Designing a nanobody against a regulator protein of competence-specific genes

A loop phenylalanine lies amid the site we are studying on our target, the regulator protein of competence-specific genes. All three binding loops of the starting nanobody, CDR1, CDR2 and CDR3, reach it. None of these binders has been made or assayed, so every structure and outcome is a computed prediction.

Target sequence: MDNAAIEEMFETLGPITIRRMFGGKGIYCDGVILAVEVNGEILLKGDAETAPALEEAGARQWAYDGKGKPVKMPYWSIPDSAYDDPDEMARWVKLAYTAALRAKK

Starting nanobody: QVQLVESGGGMVQPGGSLRLSCAASGFTFDDYYESWVRRAPGKGPEWVSTIFELLGFTSYAESVEGRFTISRDNAKNTLYLQMNSLKPEDTALYYCAKYVIKDWKISEEYWGQGTQVTVSS

Modelled complex:
Amino acid sequence: MDNAAIEEMFETLGPITIRRMFGGKGIYCDGVILAVEVNGEILLKGDAETAPALEEAGARQWAYDGKGKPVKMPYWSIPDSAYDDPDEMARWVKLAYTAALRAKK
Amino acid sequence: QVQLVESGGGMVQPGGSLRLSCAASGFTFDDYYESWVRRAPGKGPEWVSTIFELLGFTSYAESVEGRFTISRDNAKNTLYLQMNSLKPEDTALYYCAKYVIKDWKISEEYWGQGTQVTVSS
Repeated sequence: MDNAAIEEMFETLGPITIRRMFGGKGIYCDGVILAVEVNGEILLKGDAETAPALEEAGARQWAYDGKGKPVKMPYWSIPDSAYDDPDEMARWVKLAYTAALRAKK
Repeated sequence: QVQLVESGGGMVQPGGSLRLSCAASGFTFDDYYESWVRRAPGKGPEWVSTIFELLGFTSYAESVEGRFTISRDNAKNTLYLQMNSLKPEDTALYYCAKYVIKDWKISEEYWGQGTQVTVSS
């Protein structure tokens, strides 16, 4: 996903920073990482507070295939419905930002 | 040449604390994550903790959660494991590992030689 599309997806948060990492991208707002781009897919930061809603909506938690044991990453896929609903996308993006702020502290 | 050197092991009584260090030299990669792994006598390797600093998270094996804390000092290129409330079952050789990632796959891995932790009365 190109940077302009990412900026549009996250525009309700205000300015974001996109940094290359791991062969993909990290997405930051106010100096905290809230999303990653992995193989063209955007994954949103989540935690125990936001994960139930994400999973109820069909999101999957990223299980990274680390050395010999999968590592459950604090990132979830975006529910498919959000891609056709800008208001829903904005709500998921805001929840990802609140989870990112909680993880910072 | 990449070298990882663990230190801070030793003998301690149950309930005691130790802080392990893993100093890296020649390691110049930007995209990686780090783990502590331990091997108890007669047992295979057991994952202890992971720090994935660029992604902003840490994780712990259930057996150590609440007692151990993984951290790093980026200026010193050093990884730490603070071990509190130590138990005899924590007795093991503790290794640090660094996993270099390219295109979300592990492309290289580096290990230290290990530092012995012995928890005994």

Numbering runs sequentially along each chain, without an antibody scheme, and the target's phenylalanine is F22. Mutations always belong to the binder. Each candidate is built on and compared with the baseline, the best design so far.

What happens with F52I in CDR2 and Y99E in CDR3?

Result: The pair is predicted to be very damaging. Binder F52 originally rests against target F22, Y64 and M73, and binder Y99 against target K67. With both rings gone, the nanobody cannot be placed reliably, so its new contacts are unknown.

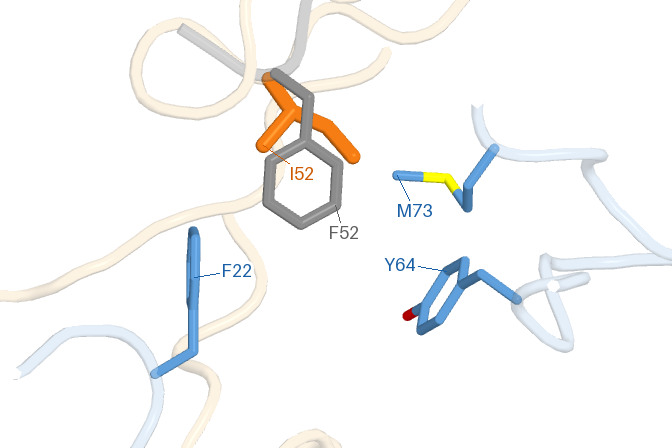
F52I is shown with the old side chain in gray, the new one in orange, and target F22, Y64 and M73 in blue. Only one of the repeated predictions is pictured each time, with dashes for its possible hydrogen bonds; the discussion ignores those that don't recur across predictions.

How does tyrosine fare in place of other aromatics, through F57Y and W104Y?

Result: This candidate scores below the baseline. Position 57 still meets target V71, M73 and P74, and position 104 still meets F22, V38, W62 and Y64. The latter loses its backbone hydrogen bond to Y64, which may contribute.

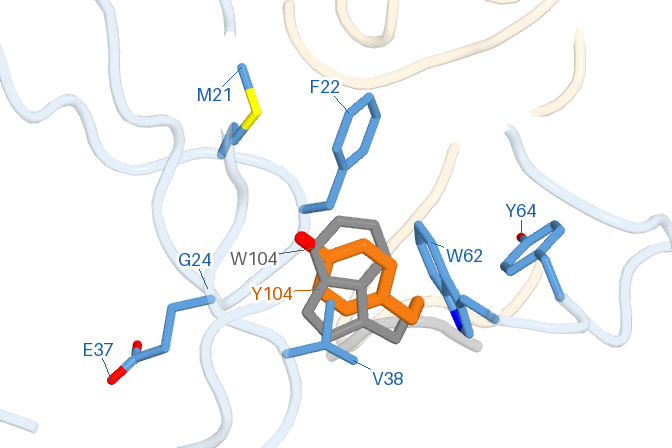
W104Y is shown among target F22, V38, W62 and Y64.

What do Y99S and W104V do in CDR3?

Result: They are predicted to destabilize the complex severely, leaving no dependable binding geometry. Serine and valine probably cannot cover what the rings covered, target K67 and the hydrophobic patch around W62.

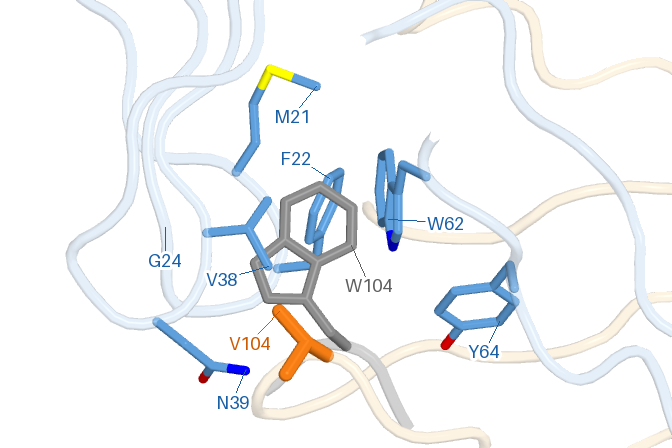
W104V appears beside target F22, V38, W62 and Y64.

What follows from Y33F in CDR1 and L55I in CDR2?

Result: The modelled interface deteriorates sharply. Position 33 only grazes the target either way. Isoleucine at 55 lies against target M73 and Y75, but lacks leucine's contact with F22 and its backbone hydrogen bond to K45. Branching nearer the backbone may fit poorly here.

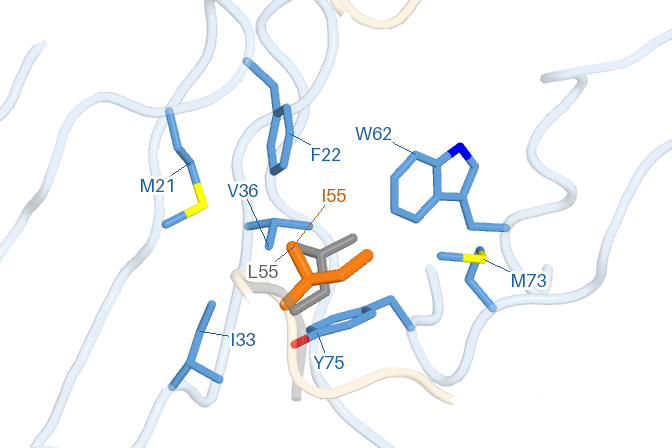
L55I is drawn with target F22, M73 and Y75.

How does CDR3 respond to K105Y and I106W?

Result: The candidate scores far below the baseline. Binder K105 initially brushes target Y64, while I106 lies along target G66 and K67. The new rings may crowd that loop, but no trustworthy structure emerges to confirm it.

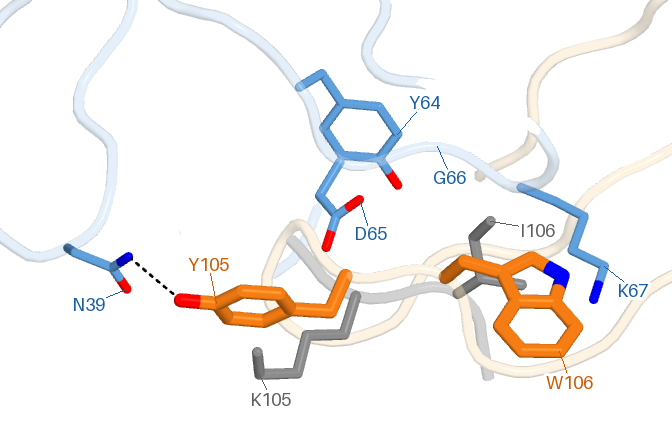
I106W and K105Y are shown near target Y64, G66 and K67.

What about Y33H with G56A?

Result: These mutations are predicted to be tolerated, scoring about level with the baseline, and are not kept. Binder H33 gains a hydrogen bond to target Y64 while binder W104 loses its own, perhaps an even trade. Alanine at 56 preserves the backbone bond to target K45.

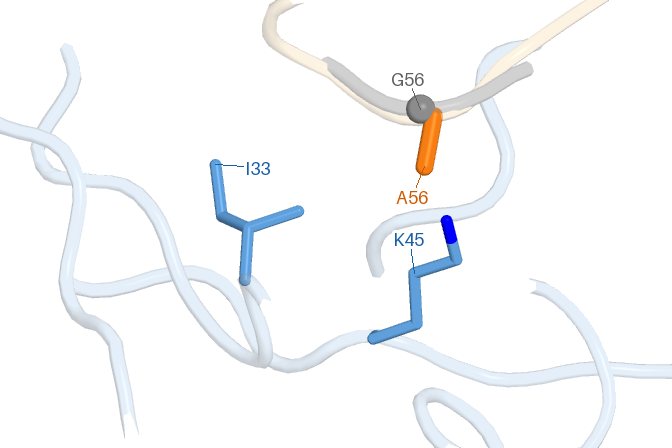
G56A appears with target I33 and K45.

What is the effect of making CDR2 more polar with L54Q and G56D?

Result: The pair is predicted to be advantageous and enters the baseline. Glutamine at 54 releases target M21 but stays against F22. Aspartate at 56 keeps the backbone bond to target K45 and reaches I33 and K104. Its negative charge plausibly suits these lysines, though its effect is not separated from that of L54Q.

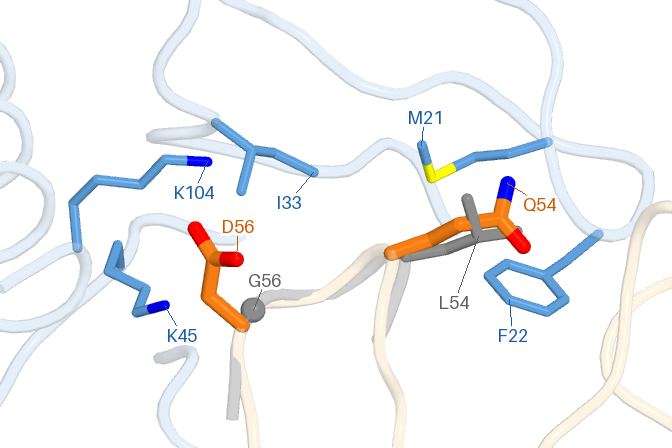
L54Q and G56D are shown with target M21, F22, I33, K45 and K104.

How do F52M and F57Y compare with this baseline?

Result: The modelled interface deteriorates. Methionine at 52 touches target F22 and M73 but no longer Y64, suggesting that a ring spans them better. Tyrosine at 57 again keeps the same neighbors, yet may share the blame.

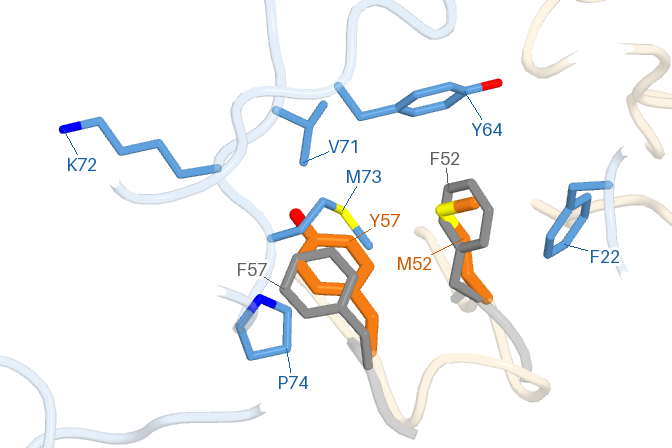
F57Y and F52M appear beside target F22, Y64, V71, M73 and P74.

What comes of Y32Q and I101E?

Result: They are predicted to destabilize the complex greatly. Position 32 remains marginal. Glutamate at 101 keeps target F22 and hydrogen-bonds to Y64, but binder W104 loses its hold on Y64 and binder L55 leaves F22. A charge among these rings may unsettle the surrounding packing.

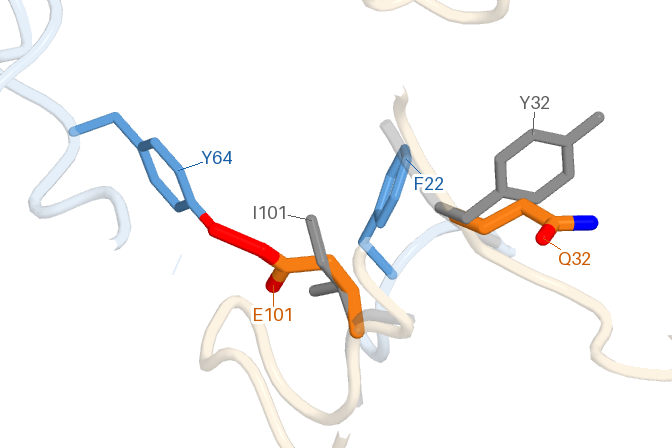
I101E and Y32Q are drawn with target F22 and Y64.

What happens when F52W accompanies Y99H?

Result: The modelled interface improves, and both are carried forward. Tryptophan at 52 meets the same target F22, Y64 and M73, possibly covering them more fully. Histidine at 99 gives up target K67 and finds no lasting partner, and binder I106 leaves target G66, so those contacts appear dispensable.

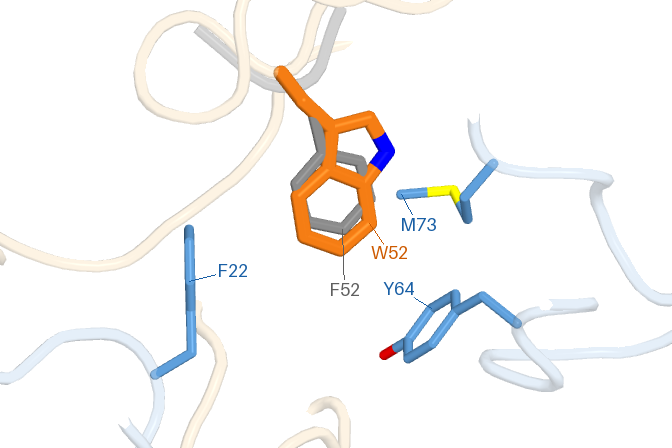
F52W is shown against target F22, Y64 and M73.

How do L55R and E109D fare?

Result: This candidate scores far below the baseline and has no credible docked arrangement. Arginine puts a charge where leucine nestled against target F22 and Y75, while the shorter aspartate may strain the salt bridge from binder position 109 to target K67. Either could matter.

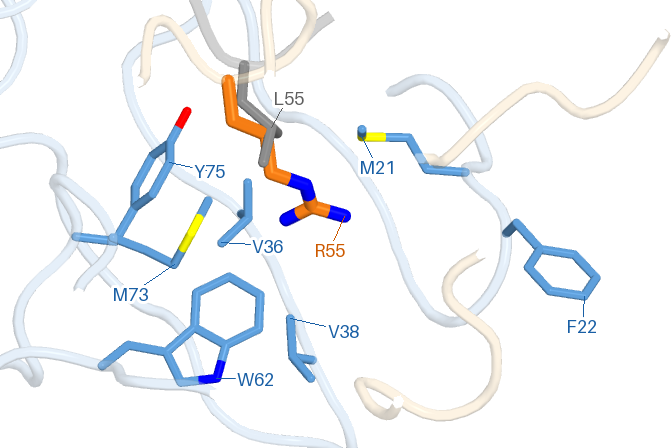
L55R appears among target F22, W62, M73 and Y75.

What do Y33W and W104M bring?

Result: They are predicted to be damaging. Tryptophan at 33 merely skims target Y64, and methionine at 104 retains the old partners. Elsewhere, target K45 trades a backbone bond from binder L55 for a salt bridge with binder D56, and some packing is gained. The contacts do not readily explain the decline.

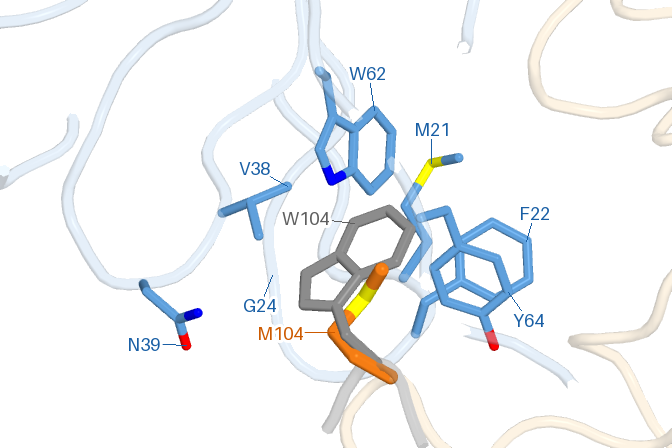
W104M is drawn with target F22, V38, W62 and Y64.

What if CDR3 carries I101W and D103H?

Result: The modelled interface deteriorates markedly. Position 103 keeps its main-chain hydrogen bond to target F22. Tryptophan at 101 adds contact with target Y64 as binder W104 parts from it, so the larger ring may be competing for space.

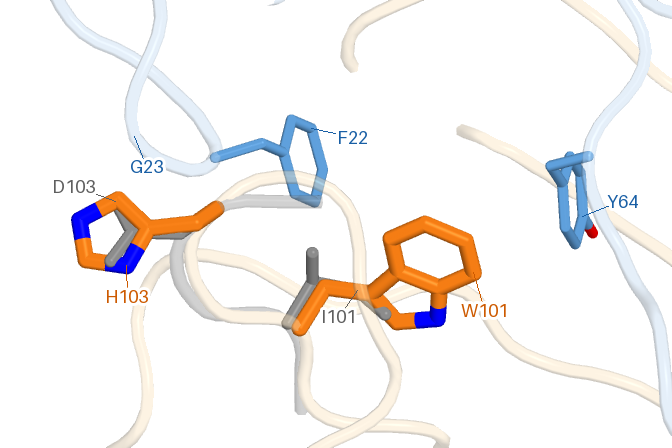
I101W and D103H are shown near target F22, G23 and Y64.

And what if it carries I101V and I106P?

Result: The pair is predicted to stabilize the complex and joins the baseline. Valine at 101 touches target Y64 as well as F22, and proline at 106 shifts from target K67 to G66. Binder W104 again leaves Y64, but now hydrogen-bonds to the backbone of target E37. A smaller side chain and a stiffer backbone may together reseat the loop.

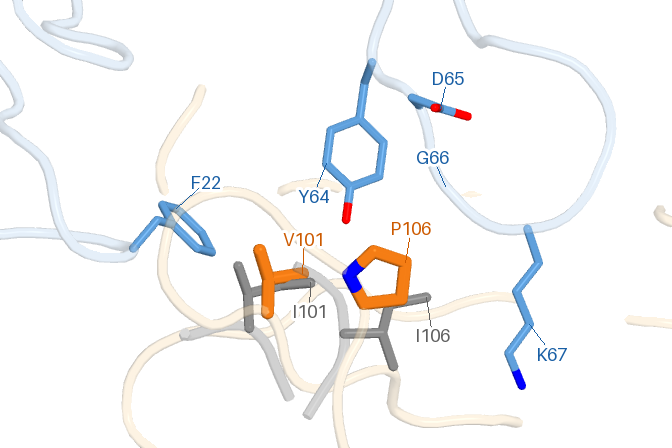
I106P and I101V appear with target F22, Y64, G66 and K67.

Where do V101I and P106V lead?

Result: The candidate scores below the baseline. Position 101 loses target Y64, position 106 returns to target K67, and binder W104 swaps its bond to target E37 for the earlier one to Y64. This supports the idea that the reseated loop is preferable, without showing which position controls it.

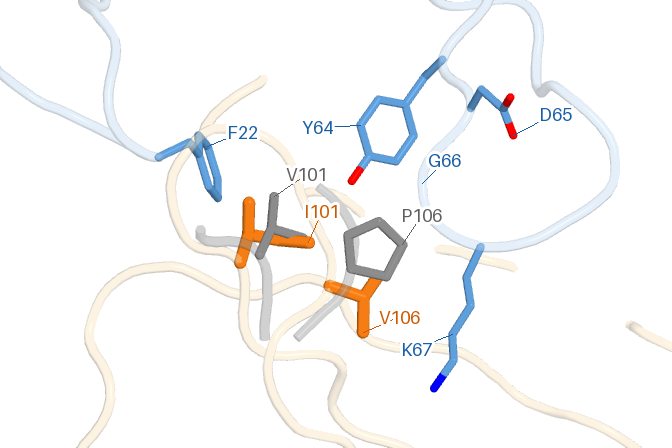
P106V and V101I are drawn beside target F22, Y64, G66 and K67.

How does V101I behave alongside W104S?

Result: The combination is predicted to be highly damaging, and the nanobody's placement becomes uncertain. Serine is probably too small to replace tryptophan against target F22, V38 and W62, or to reach E37.

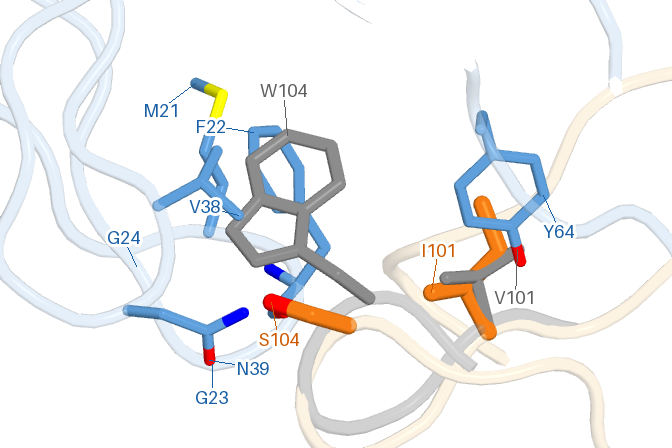
W104S and V101I are shown with target F22, V38 and Y64.

What about introducing aromatics with Q54W and V101F?

Result: They are predicted to destabilize the complex strongly. Both positions keep their target partners, position 54 adds a backbone bond to target Y28, and binder P106 moves from target G66 to Y64. Crowding is possible, but the contacts offer no clear cause.

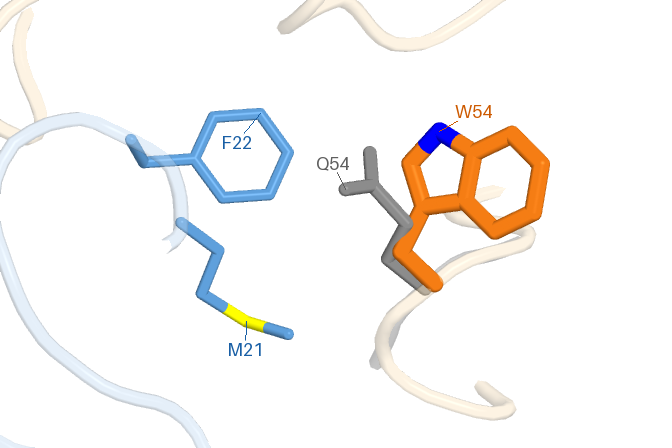
Q54W appears next to target M21 and F22.

What happens with D31V and D56Q?

Result: The candidate scores far below the baseline, with no reliable bound structure. Binder D31 had touched target M21 and F22 and hydrogen-bonded to the F22 backbone, which valine's side chain cannot do. Binder D56 by now forms a salt bridge with target K104, which neutral glutamine cannot reproduce.

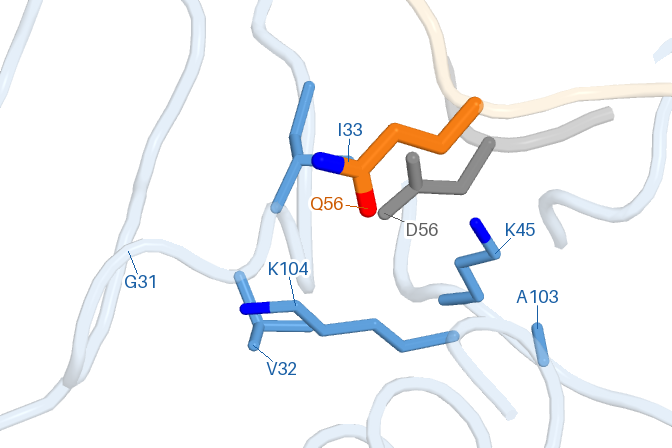
D56Q is shown with target I33, K45 and K104.

How does the design respond to W52F and D56G, which restore starting residues?

Result: The modelled interface deteriorates steeply. Binder positions 52 and 101 both lose target Y64. Glycine at 56 gives up target I33 and K104 and only brushes K45, while binder F57 regains target V71. At least one of W52 and D56 therefore seems important.

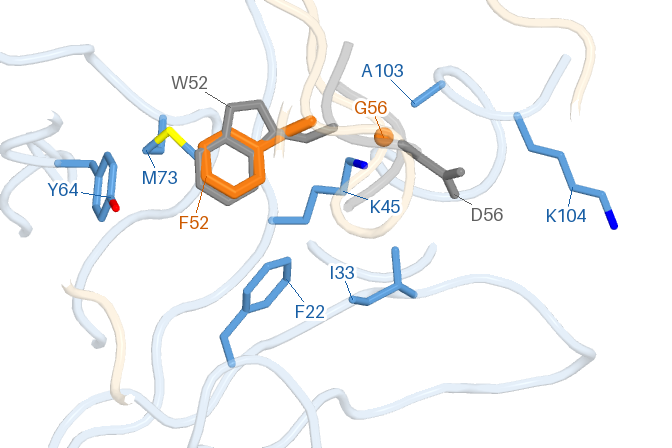
W52F and D56G are drawn with target F22, I33, K45, Y64, M73 and K104.

The best design overall carries F52W, L54Q, G56D, Y99H, I101V and I106P. It scores far above the starting nanobody, and its interface is predicted with confidence.

Final nanobody: QVQLVESGGGMVQPGGSLRLSCAASGFTFDDYYESWVRRAPGKGPEWVSTIWEQLDFTSYAESVEGRFTISRDNAKNTLYLQMNSLKPEDTALYYCAKHVVKDWKPSEEYWGQGTQVTVSS

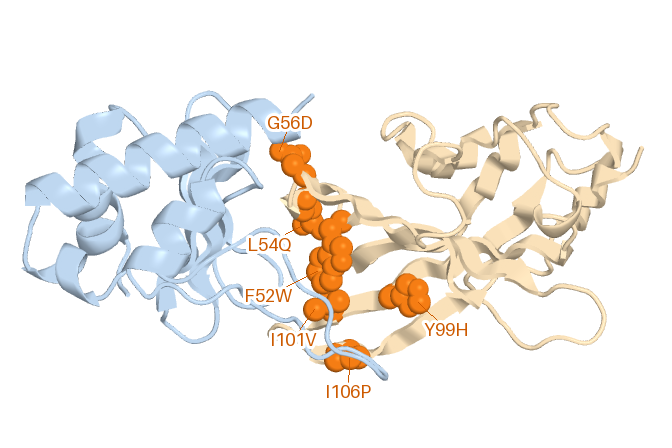
The whole final complex is shown with the target in pale blue, the binder in pale orange and the mutated side chains as orange spheres.

What does this target want from a binder? The predictions favor enclosing target F22, with binder D31, W52, Q54, L55, V101 and W104 packed around it and D31, D103 and W104 hydrogen-bonding to its backbone. In CDR2, they favor a broad aromatic at 52 against target Y64 and M73, leucine at 55 beside target Y75, aspartate at 56 near target K45 and K104, and phenylalanine at 57 over target M73 and P74. In CDR3, they favor compact valine at 101 together with proline at 106, tryptophan at 104 against target V38 and W62, and glutamate at 109 facing target K67.

Because the mutations come in pairs, these individual preferences remain inferences. With that caution, the predictions argue against shrinking binder positions 52 or 104, putting charge or large rings at 101, replacing leucine 55 with isoleucine or arginine, and removing the acidic side chains at 31 and 56.